# Fitting a nanobody to a surface of strands and loops

How can one binder satisfy exposed strand backbone, small nonpolar side chains and proline-rich loops dotted with polar groups? Burying such a surface means matching its shape while replacing the hydrogen bonds it makes with water. Here it belongs to a carboxypeptidase regulatory-like domain-containing protein from Pirellulaceae.

Target sequence: MNRIWQSALALSAIACALWCGGCGSSEPPTGQVAGKVTYQGEPVTKGVVTFVNSETGIGASSELDSSGAYRIESVRAGDYQVAIQPPSAPSPEEMAEGAKAEKSPIPAKYHDPQASGLTATVNEGANTADFDVQ

Starting nanobody: QVQLVESGGGLVRTGGSLRLSCAASGSNVRIISAKWYRQAPGLQREWIATIFSKGLIVYASSVEGRFTGSRENEETVYLYLNNLEPEDTAVYYCEVDDYADDIRYWGQGTQVTVSS

Here is the predicted structure of the unmutated complex.
């Protein structure tokens, strides 16, 4: 009785160690995404690029820089709807110092991932996703 | 002009739940998106969720599975905080992107305190 169970436990332990492969194998694959956003040929230098996984609803975002570029360091692999949103509001402290919210230079439909028509596929590793919106 | 009122914060024990509310009022308010942020003392503001006009809700990975957003109407959104932990202690703010007007305010915020 105990030897049969001990053998089954030993086989389970070996199989578990082999099958588990380590805790890292349970993590979803991720990629880095970089790209540029233009509107009617001009760089969009203010705003937030937001990726939304259409299956999970998990998002990732990055602010656009002065050249219209963005980069998101870790994005789960998958298919995404994309939005280009207005810049984040200044903090309360910044507003007290005179900072104002900035307008997005692009039409409101691009602010909503379900209305923008923008998509991307993210694979493990490096990805490039450029958006030229009209 | 649009006014933003966050509410629903409070003191809750670890594992507890709260519902935060963000209500925008003013002429012709129609929220394109409402963003939820939080800021703990000494830390930078952290984006946690965005609720879009057609009901799509996007979460930061840090709150995946624990927080749930919803949209009541064109002026009001909620954030449900579940399974709260002491690390969730922060002032929670909302910010709106209005369809007809460029409204980029966050209010005074609502304090959430999670005790162990």
């Amino acid at each position: 009785m105990n030897r049969i169970w001990q053998s089954a436990l030993a086989l389970s332990a070996i199989a578990c160690a082999l099958w588990c492969g380590g805790c890292g194998s349970s993590e979803p694959p991720t990629g880095q995404v970089a790209g540029k956003v233009t509107y009617q040929g001009e760089p969009v230098t203010k705003g937030v690029v937001t990726f939304v996984n259409s299956e999970t609803g998990i998002g990732a975002s990055s602010e656009l820089d002065s050249s219209g570029a963005y980069r998101i360091e870790s994005v789960r692999a998958g298919d995404y709807q994309v939005a280009i949103q207005p810049p984040s509001a200044p903090s309360p402290e910044e507003m007290a110092e005179g900072a104002k919210a900035e307008k997005s230079p692009i039409p409101a439909k691009y602010h909503d991932p379900q209305a923008s028509g923008l998509t991307a596929t993210v694979n493990e590793g490096a990805n490039t996703a450029d958006f030229d919106v009209q | 002009q649009v006014q933003l009122v966050e509410s629903g914060g409070g003191l809750v024990r670890t594992g507890g739940s709260l519902r935060l509310s963000c209500a925008a009022s003013g002429s012709n308010v129609r929220i394109i998106s409402a963003k939820w942020y939080r800021q703990a003392p000494g830390l930078q503001r952290e984006w946690i969720a965005t609720i879009f006009s057609k009901g799509l809700i996007v979460y930061a990975s840090s709150v995946e599975g624990r927080f749930t957003g919803s949209r009541e109407n064109e002026e009001t959104v909620y954030l449900y905080l579940n399974n709260l932990e002491p690390e969730d202690t922060a002032v929670y703010y909302c910010e709106v992107d209005d369809y007809a007007d460029d409204i980029r305010y966050w209010g005074q915020g609502t304090q959430v305190t999670v005790s162990s």

All structures and binding outcomes are computed, not measured. Numbering is sequential along each chain, rather than following an antibody scheme. Mutations always refer to the binder, and each trial is compared with the working design, the best so far.

## 1. Is F52L/L56G/D97E predicted to strengthen or weaken binding?

Result: Neither; predicted binding stays about level, and the starting design stays.

In CDR2, Leu52 keeps target Pro113 but loses Gln85 and Asp112, while Gly56 gives up leucine's packing. In CDR3, Glu97 loses the hydrogen bond to target His111. The contacts do not explain why these losses are tolerated.

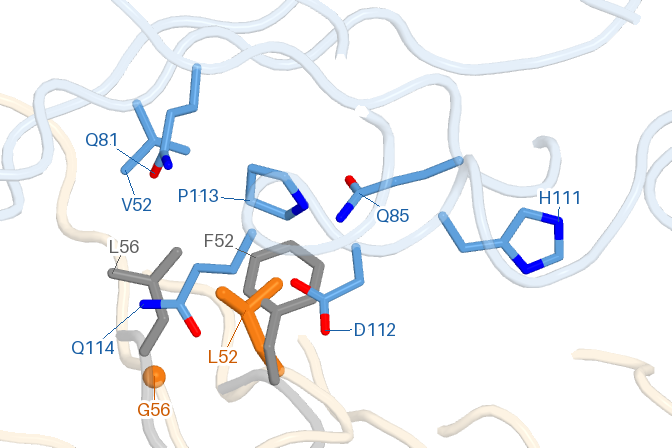
F52L and L56G near target Val52, Gln85 and Pro113, with old side chains gray, new ones orange and target residues blue. Dashes in these pictures mark polar contacts in a single prediction; the description keeps to bonds found in a majority of the models.

## 2. Does D102E gain or lose predicted affinity?

Result: It gains greatly and becomes the working design.

The binder's Asp102, in CDR3, hardly reaches the target. Glutamate pairs backbones with target Ser104, packs against Ala108 and hydrogen-bonds to its backbone. The charge is unchanged, so the extra reach probably matters.

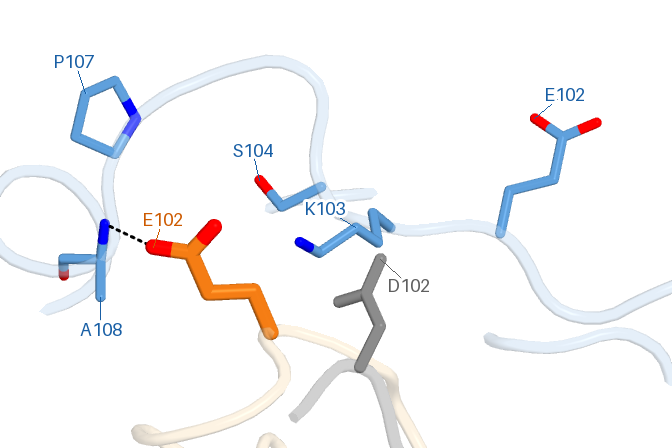
D102E near target Ser104 and Ala108.

## 3. Could I57V/E102Y/R104W boost binding?

Result: No, predicted binding falls, and the mutations are dropped.

Val57 makes no lasting contact. Tyr102 packs more broadly but loses the hydrogen bond to target Ala108. Trp104, in CDR3, spreads onto target Gln85 and Ser88, while binder Tyr37 and Glu95 lose their bonds to that serine. No single mutation can be blamed.

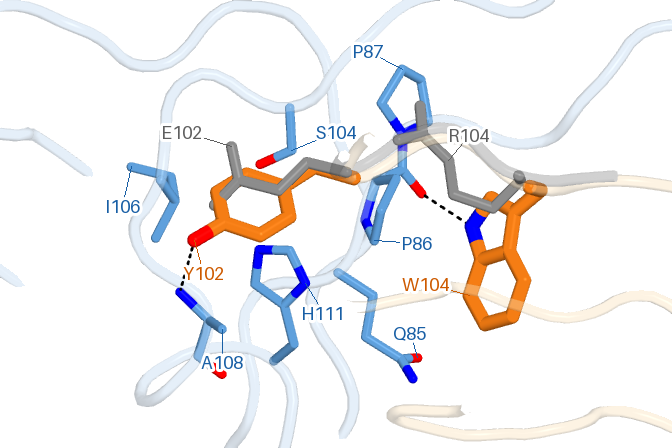
E102Y and R104W near target Pro86, Ser104 and Ala108, with the old binder laid onto the new pose.

## 4. Is E102W likely to harm binding?

Result: No, it is predicted to be neutral, and Glu102 stays.

Tryptophan keeps the backbone pairing with target Ser104 and trades Ala108 for packing on Lys103, Ile106, Pro107 and His111. That wider contact may offset the lost hydrogen bonds.

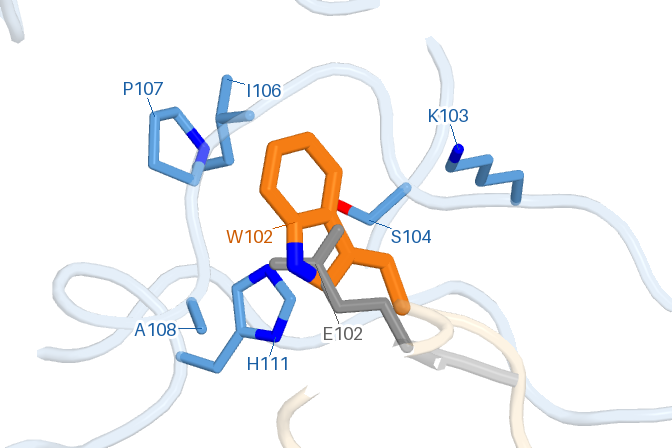
E102W near target Ser104, Ile106 and Pro107.

## 5. Is the binder improved by I32R/F52Y/S53Q?

Result: It appears not; predicted binding worsens, and all are discarded.

In CDR1, Arg32 abandons isoleucine's packing on target Ala108 and His111. Tyr52 hydrogen-bonds to target Gln85 but leaves Asp112, and Gln53 loses serine's bond to that aspartate. Any of these could contribute.

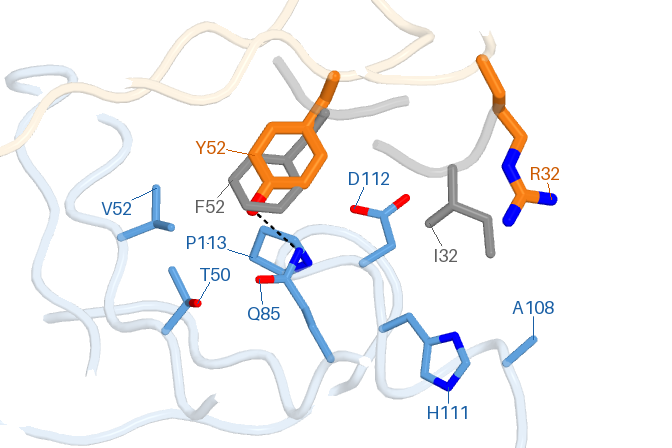
F52Y and I32R near target Gln85, His111 and Asp112.

## 6. Does L56T/E102D/R104N improve complementarity?

Result: No, modelled binding weakens, so the working design stands.

Thr56 gains a hydrogen bond to target Gln114 but leaves Pro113. The shorter Asp102 misses target Ala108, and Asn104 keeps only Pro86 among arginine's target partners. Lost reach in CDR3 is a plausible cause.

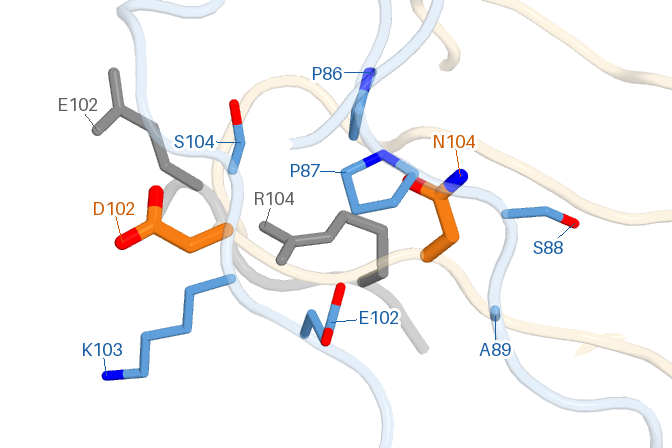
R104N and E102D near target Pro86 and Ser104.

## 7. Is I57L predicted to strengthen or weaken binding?

Result: It is predicted to weaken it, so Ile57 stays.

Both isomers only graze target Gly57, leaving the loss unexplained by contacts. Isoleucine's branching near the backbone may help shape CDR2.

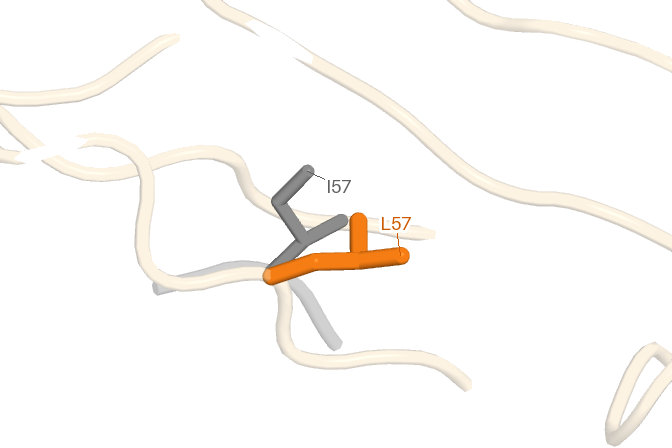
I57L, with no target residue close enough to be drawn.

## 8. Does I32Y gain or lose predicted affinity?

Result: It gains and joins the working design.

Ile32 packs against target Ala108 and His111, whereas Tyr32 holds no steady contact here. Meanwhile, framework Trp47 settles onto target Gly59, Ala60 and Ser61. The benefit may be indirect, through how the nanobody sits.

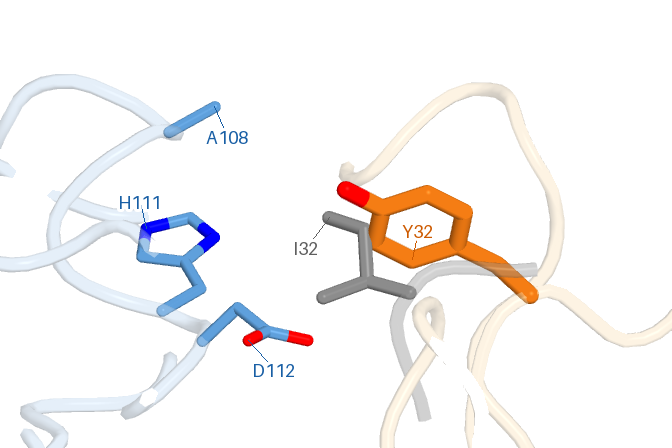
I32Y near target Ala108 and His111.

## 9. Could F52Y boost binding?

Result: No, predicted binding drops sharply, and Phe52 stays.

Phenylalanine now nestles among target Thr50, Val52, Ala83, Gln85, Asp112 and Pro113. Tyrosine hydrogen-bonds to Gln85 but packs only on Pro113, and binder Ser53 and Lys54 release target Asp112. The added hydroxyl probably suits this largely nonpolar patch poorly.

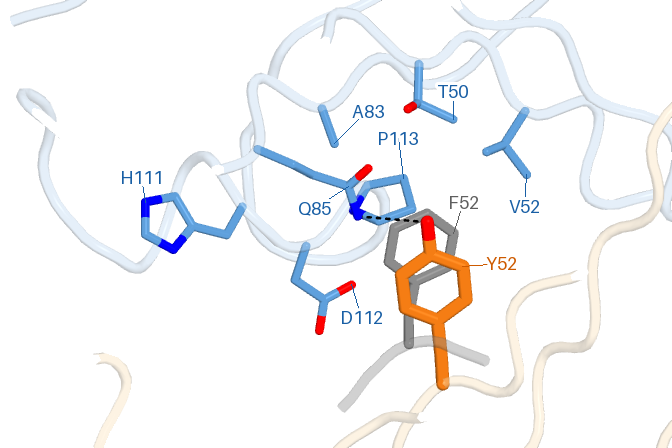
F52Y near target Thr50, Ala83, Gln85 and Pro113.

## 10. Is V58A/D97L/R104W likely to harm binding?

Result: No, it is predicted to help, and all three are carried forward.

Ala58 retains only target Val52 among valine's partners. Leu97 packs on target Pro86, which aspartate merely brushes. Trp104 covers target Gln85, Pro86 and Ser88, bonding to the Pro86 backbone in place of arginine's bonds to Pro87 and Glu102. Binder Ser33 and Lys35 gain hydrogen bonds to target Gln85 and Ser88, respectively. Nonpolar cover plausibly suits the proline, but the credit is shared.

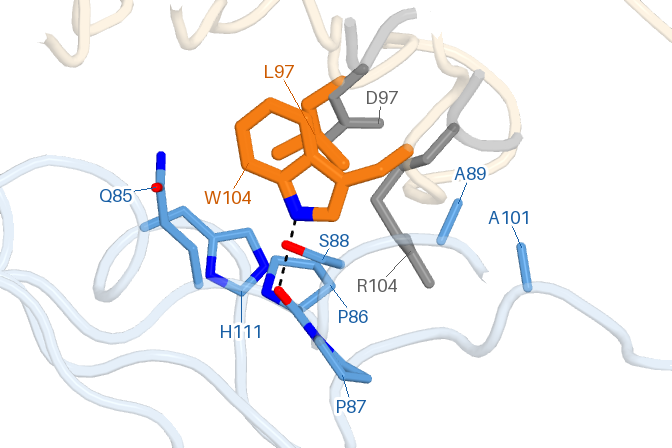
R104W and D97L near target Gln85, Pro86 and Ser88.

## 11. Is the binder improved by A58M?

Result: It appears not; predicted binding worsens, and Ala58 stays.

Methionine adds packing on target Thr50, Gly59 and Ala60, but binder Trp47 loses the latter two and binder Lys35 loses target Ser88. The longer side chain may crowd out its neighbor.

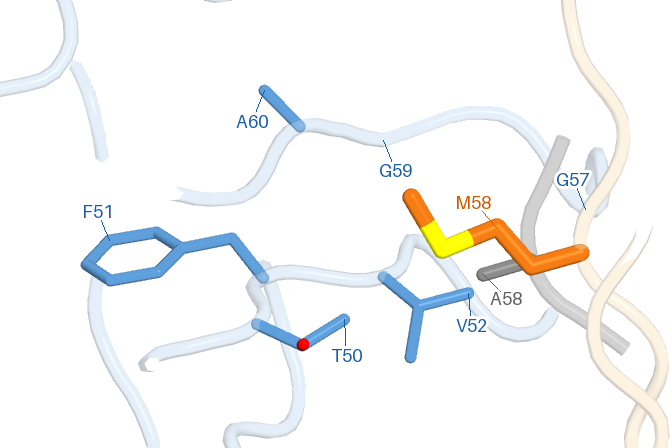
A58M near target Thr50, Val52, Gly59 and Ala60.

## 12. Does Y59I improve complementarity?

Result: No, modelled binding is about the same, and Tyr59 stays.

Isoleucine loses the ring's packing on target Gly57 but keeps the backbone hydrogen bonds to Gly57 and Gly59. This CDR2 position seems to work mainly through its backbone.

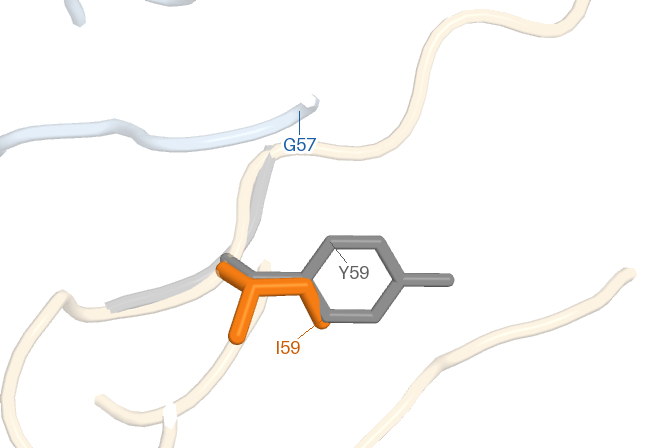
Y59I near target Gly57.

## 13. Is F52P/A58F/Y59L predicted to strengthen or weaken binding?

Result: It is predicted to weaken it greatly and is discarded.

No reliable binding pose emerges, so the new contacts are unknown. Proline removes the ring lying on target Ala83 and Pro113 and restricts the backbone, while Phe58 may crowd the target strand. Both explanations are conjecture.

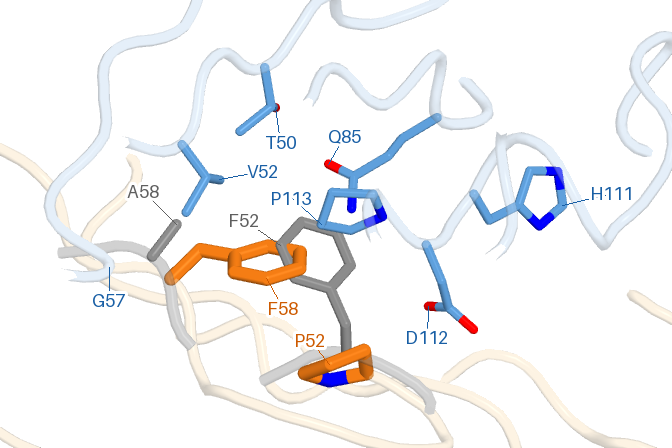
F52P and A58F near target Val52, Gly57 and Pro113.

## 14. Does K54Y/I57L/W104Q gain or lose predicted affinity?

Result: It loses, leaving the working design unchanged.

Tyr54 preserves lysine's contacts with target Asp112, Gln114 and Ala115. Gln104 keeps the bond to target Pro86 but trades Gln85 for Ala89. Leu57 remains peripheral, yet it was unfavorable alone and may contribute here.

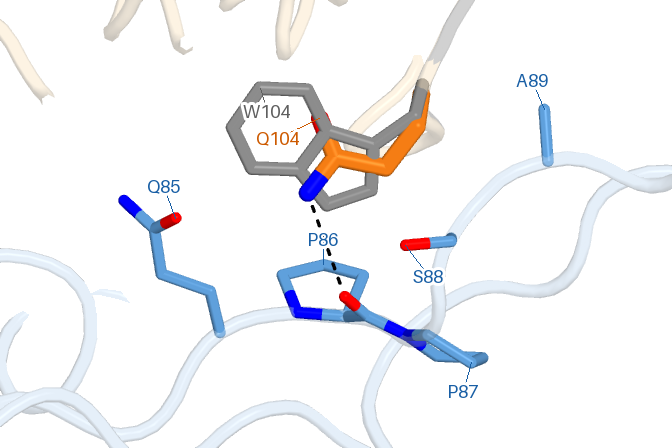
W104Q near target Gln85, Pro86 and Ala89.

## 15. Could Y32S/S53D/G55L boost binding?

Result: No, predicted binding stays level, and nothing is adopted.

Ser32 lacks the hydrogen bond that tyrosine now makes to the backbone of target Ala108. Asp53 keeps only the backbone bond to target Asp112, and Leu55, like glycine, skims Gln114. The lost bonds seem dispensable in this combination.

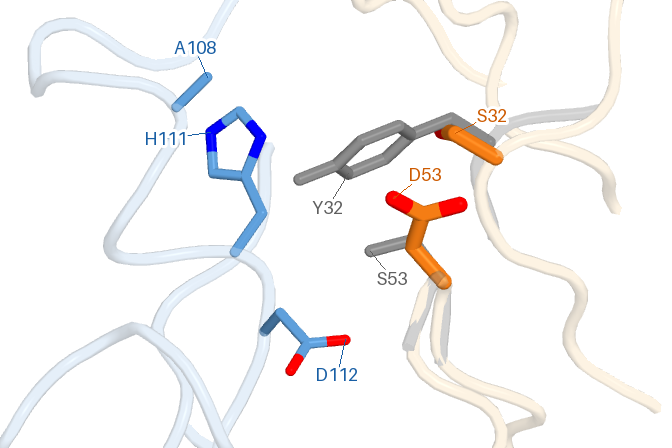
S53D and Y32S near target Ala108 and Asp112.

## 16. Is F52W likely to harm binding?

Result: No, it is predicted to be neutral, and Phe52 remains.

Tryptophan keeps target Thr50, Ala83 and Pro113, adds Val52 and hydrogen-bonds to the His111 backbone. Binder bonds to target Asp112 disappear, as with tyrosine, so retained packing may be what separates the two outcomes.

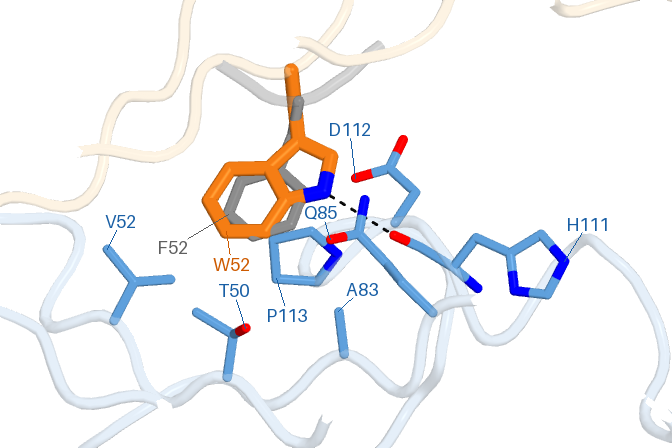
F52W near target Thr50, Ala83, His111 and Pro113.

## 17. Is the binder improved by S33L/K54L/D101R?

Result: It appears not; predicted binding is far worse, and all are dropped.

Leu33 replaces a hydrogen bond to target Gln85 with packing. Leu54 loses target Asp112 and Ala115, and binder Lys35 switches from target Ser88 to Gln85. Arg101 reverses a charge near target Lys103 while scarcely contacting it. Disrupted polar pairing is a plausible cause.

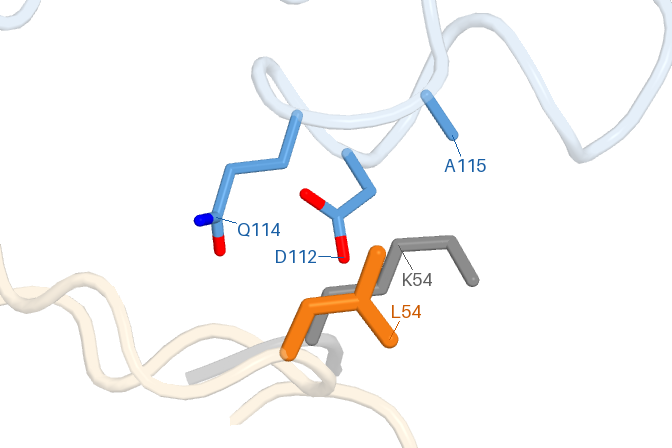
K54L near target Asp112, Gln114 and Ala115.

## 18. Does K35L/F52Y/E95L improve complementarity?

Result: No, modelled binding deteriorates sharply, and the working design stands.

Neither leucine can replace the original side chains' hydrogen bonds to target Ser88, and Tyr52 again loses target Thr50 and Ala83. Because F52Y alone was very damaging, the leucines' share is uncertain.

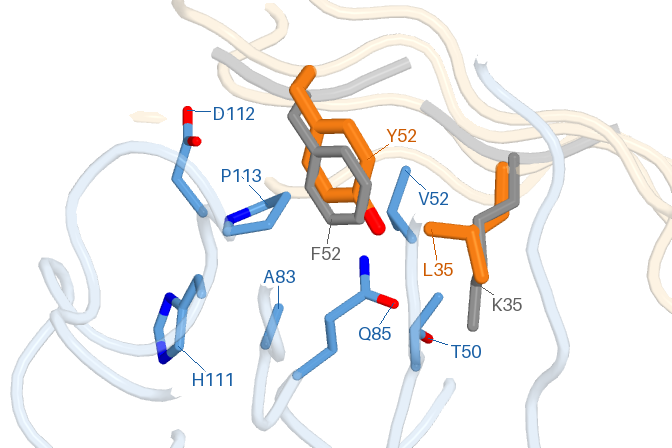
F52Y and K35L, shown with target Thr50, Ala83 and Gln85.

## What this target wants

The best design carries I32Y/V58A/D97L/D102E/R104W and is predicted to bind far better than the starting nanobody.

Final sequence: QVQLVESGGGLVRTGGSLRLSCAASGSNVRIYSAKWYRQAPGLQREWIATIFSKGLIAYASSVEGRFTGSRENEETVYLYLNNLEPEDTAVYYCEVLDYADEIWYWGQGTQVTVSS

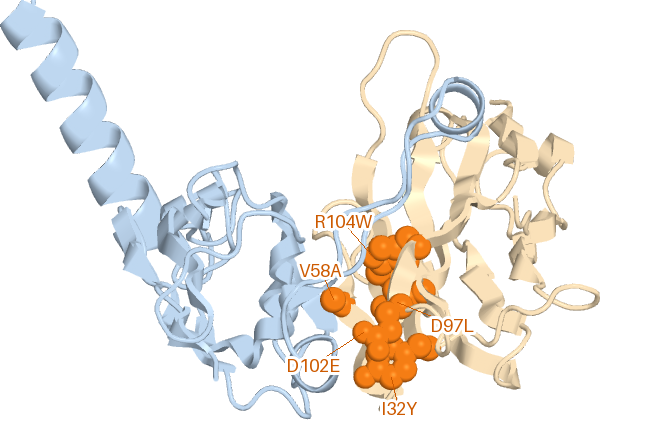
The final complex, with the target pale blue, the binder pale orange and side chains that differ from the start as orange spheres.

In CDR2, the predictions favor phenylalanine or tryptophan at binder position 52, against target Thr50, Ala83 and Pro113. They also favor isoleucine over leucine at 57 and a small residue at 58, beside framework Trp47. Position 59 pairs backbones with the target strand and accepts tyrosine or isoleucine.

In CDR3, they favor glutamate's reach at 102, with tryptophan about equal. Leu97 and Trp104 cover target Pro86, though their benefit appears only together with Ala58.

Tyrosine is preferred to isoleucine at 32, perhaps indirectly. The best model also has polar partners for the target's polar groups: binder Ser33 for target Gln85, and binder Lys35, Tyr37 and Glu95 for target Ser88. Their individual worth remains untested.

The predictions argue against tyrosine at 52, methionine at 58 and shortening 102 to aspartate. They also caution against counting on added packing when it displaces a neighbor's contacts.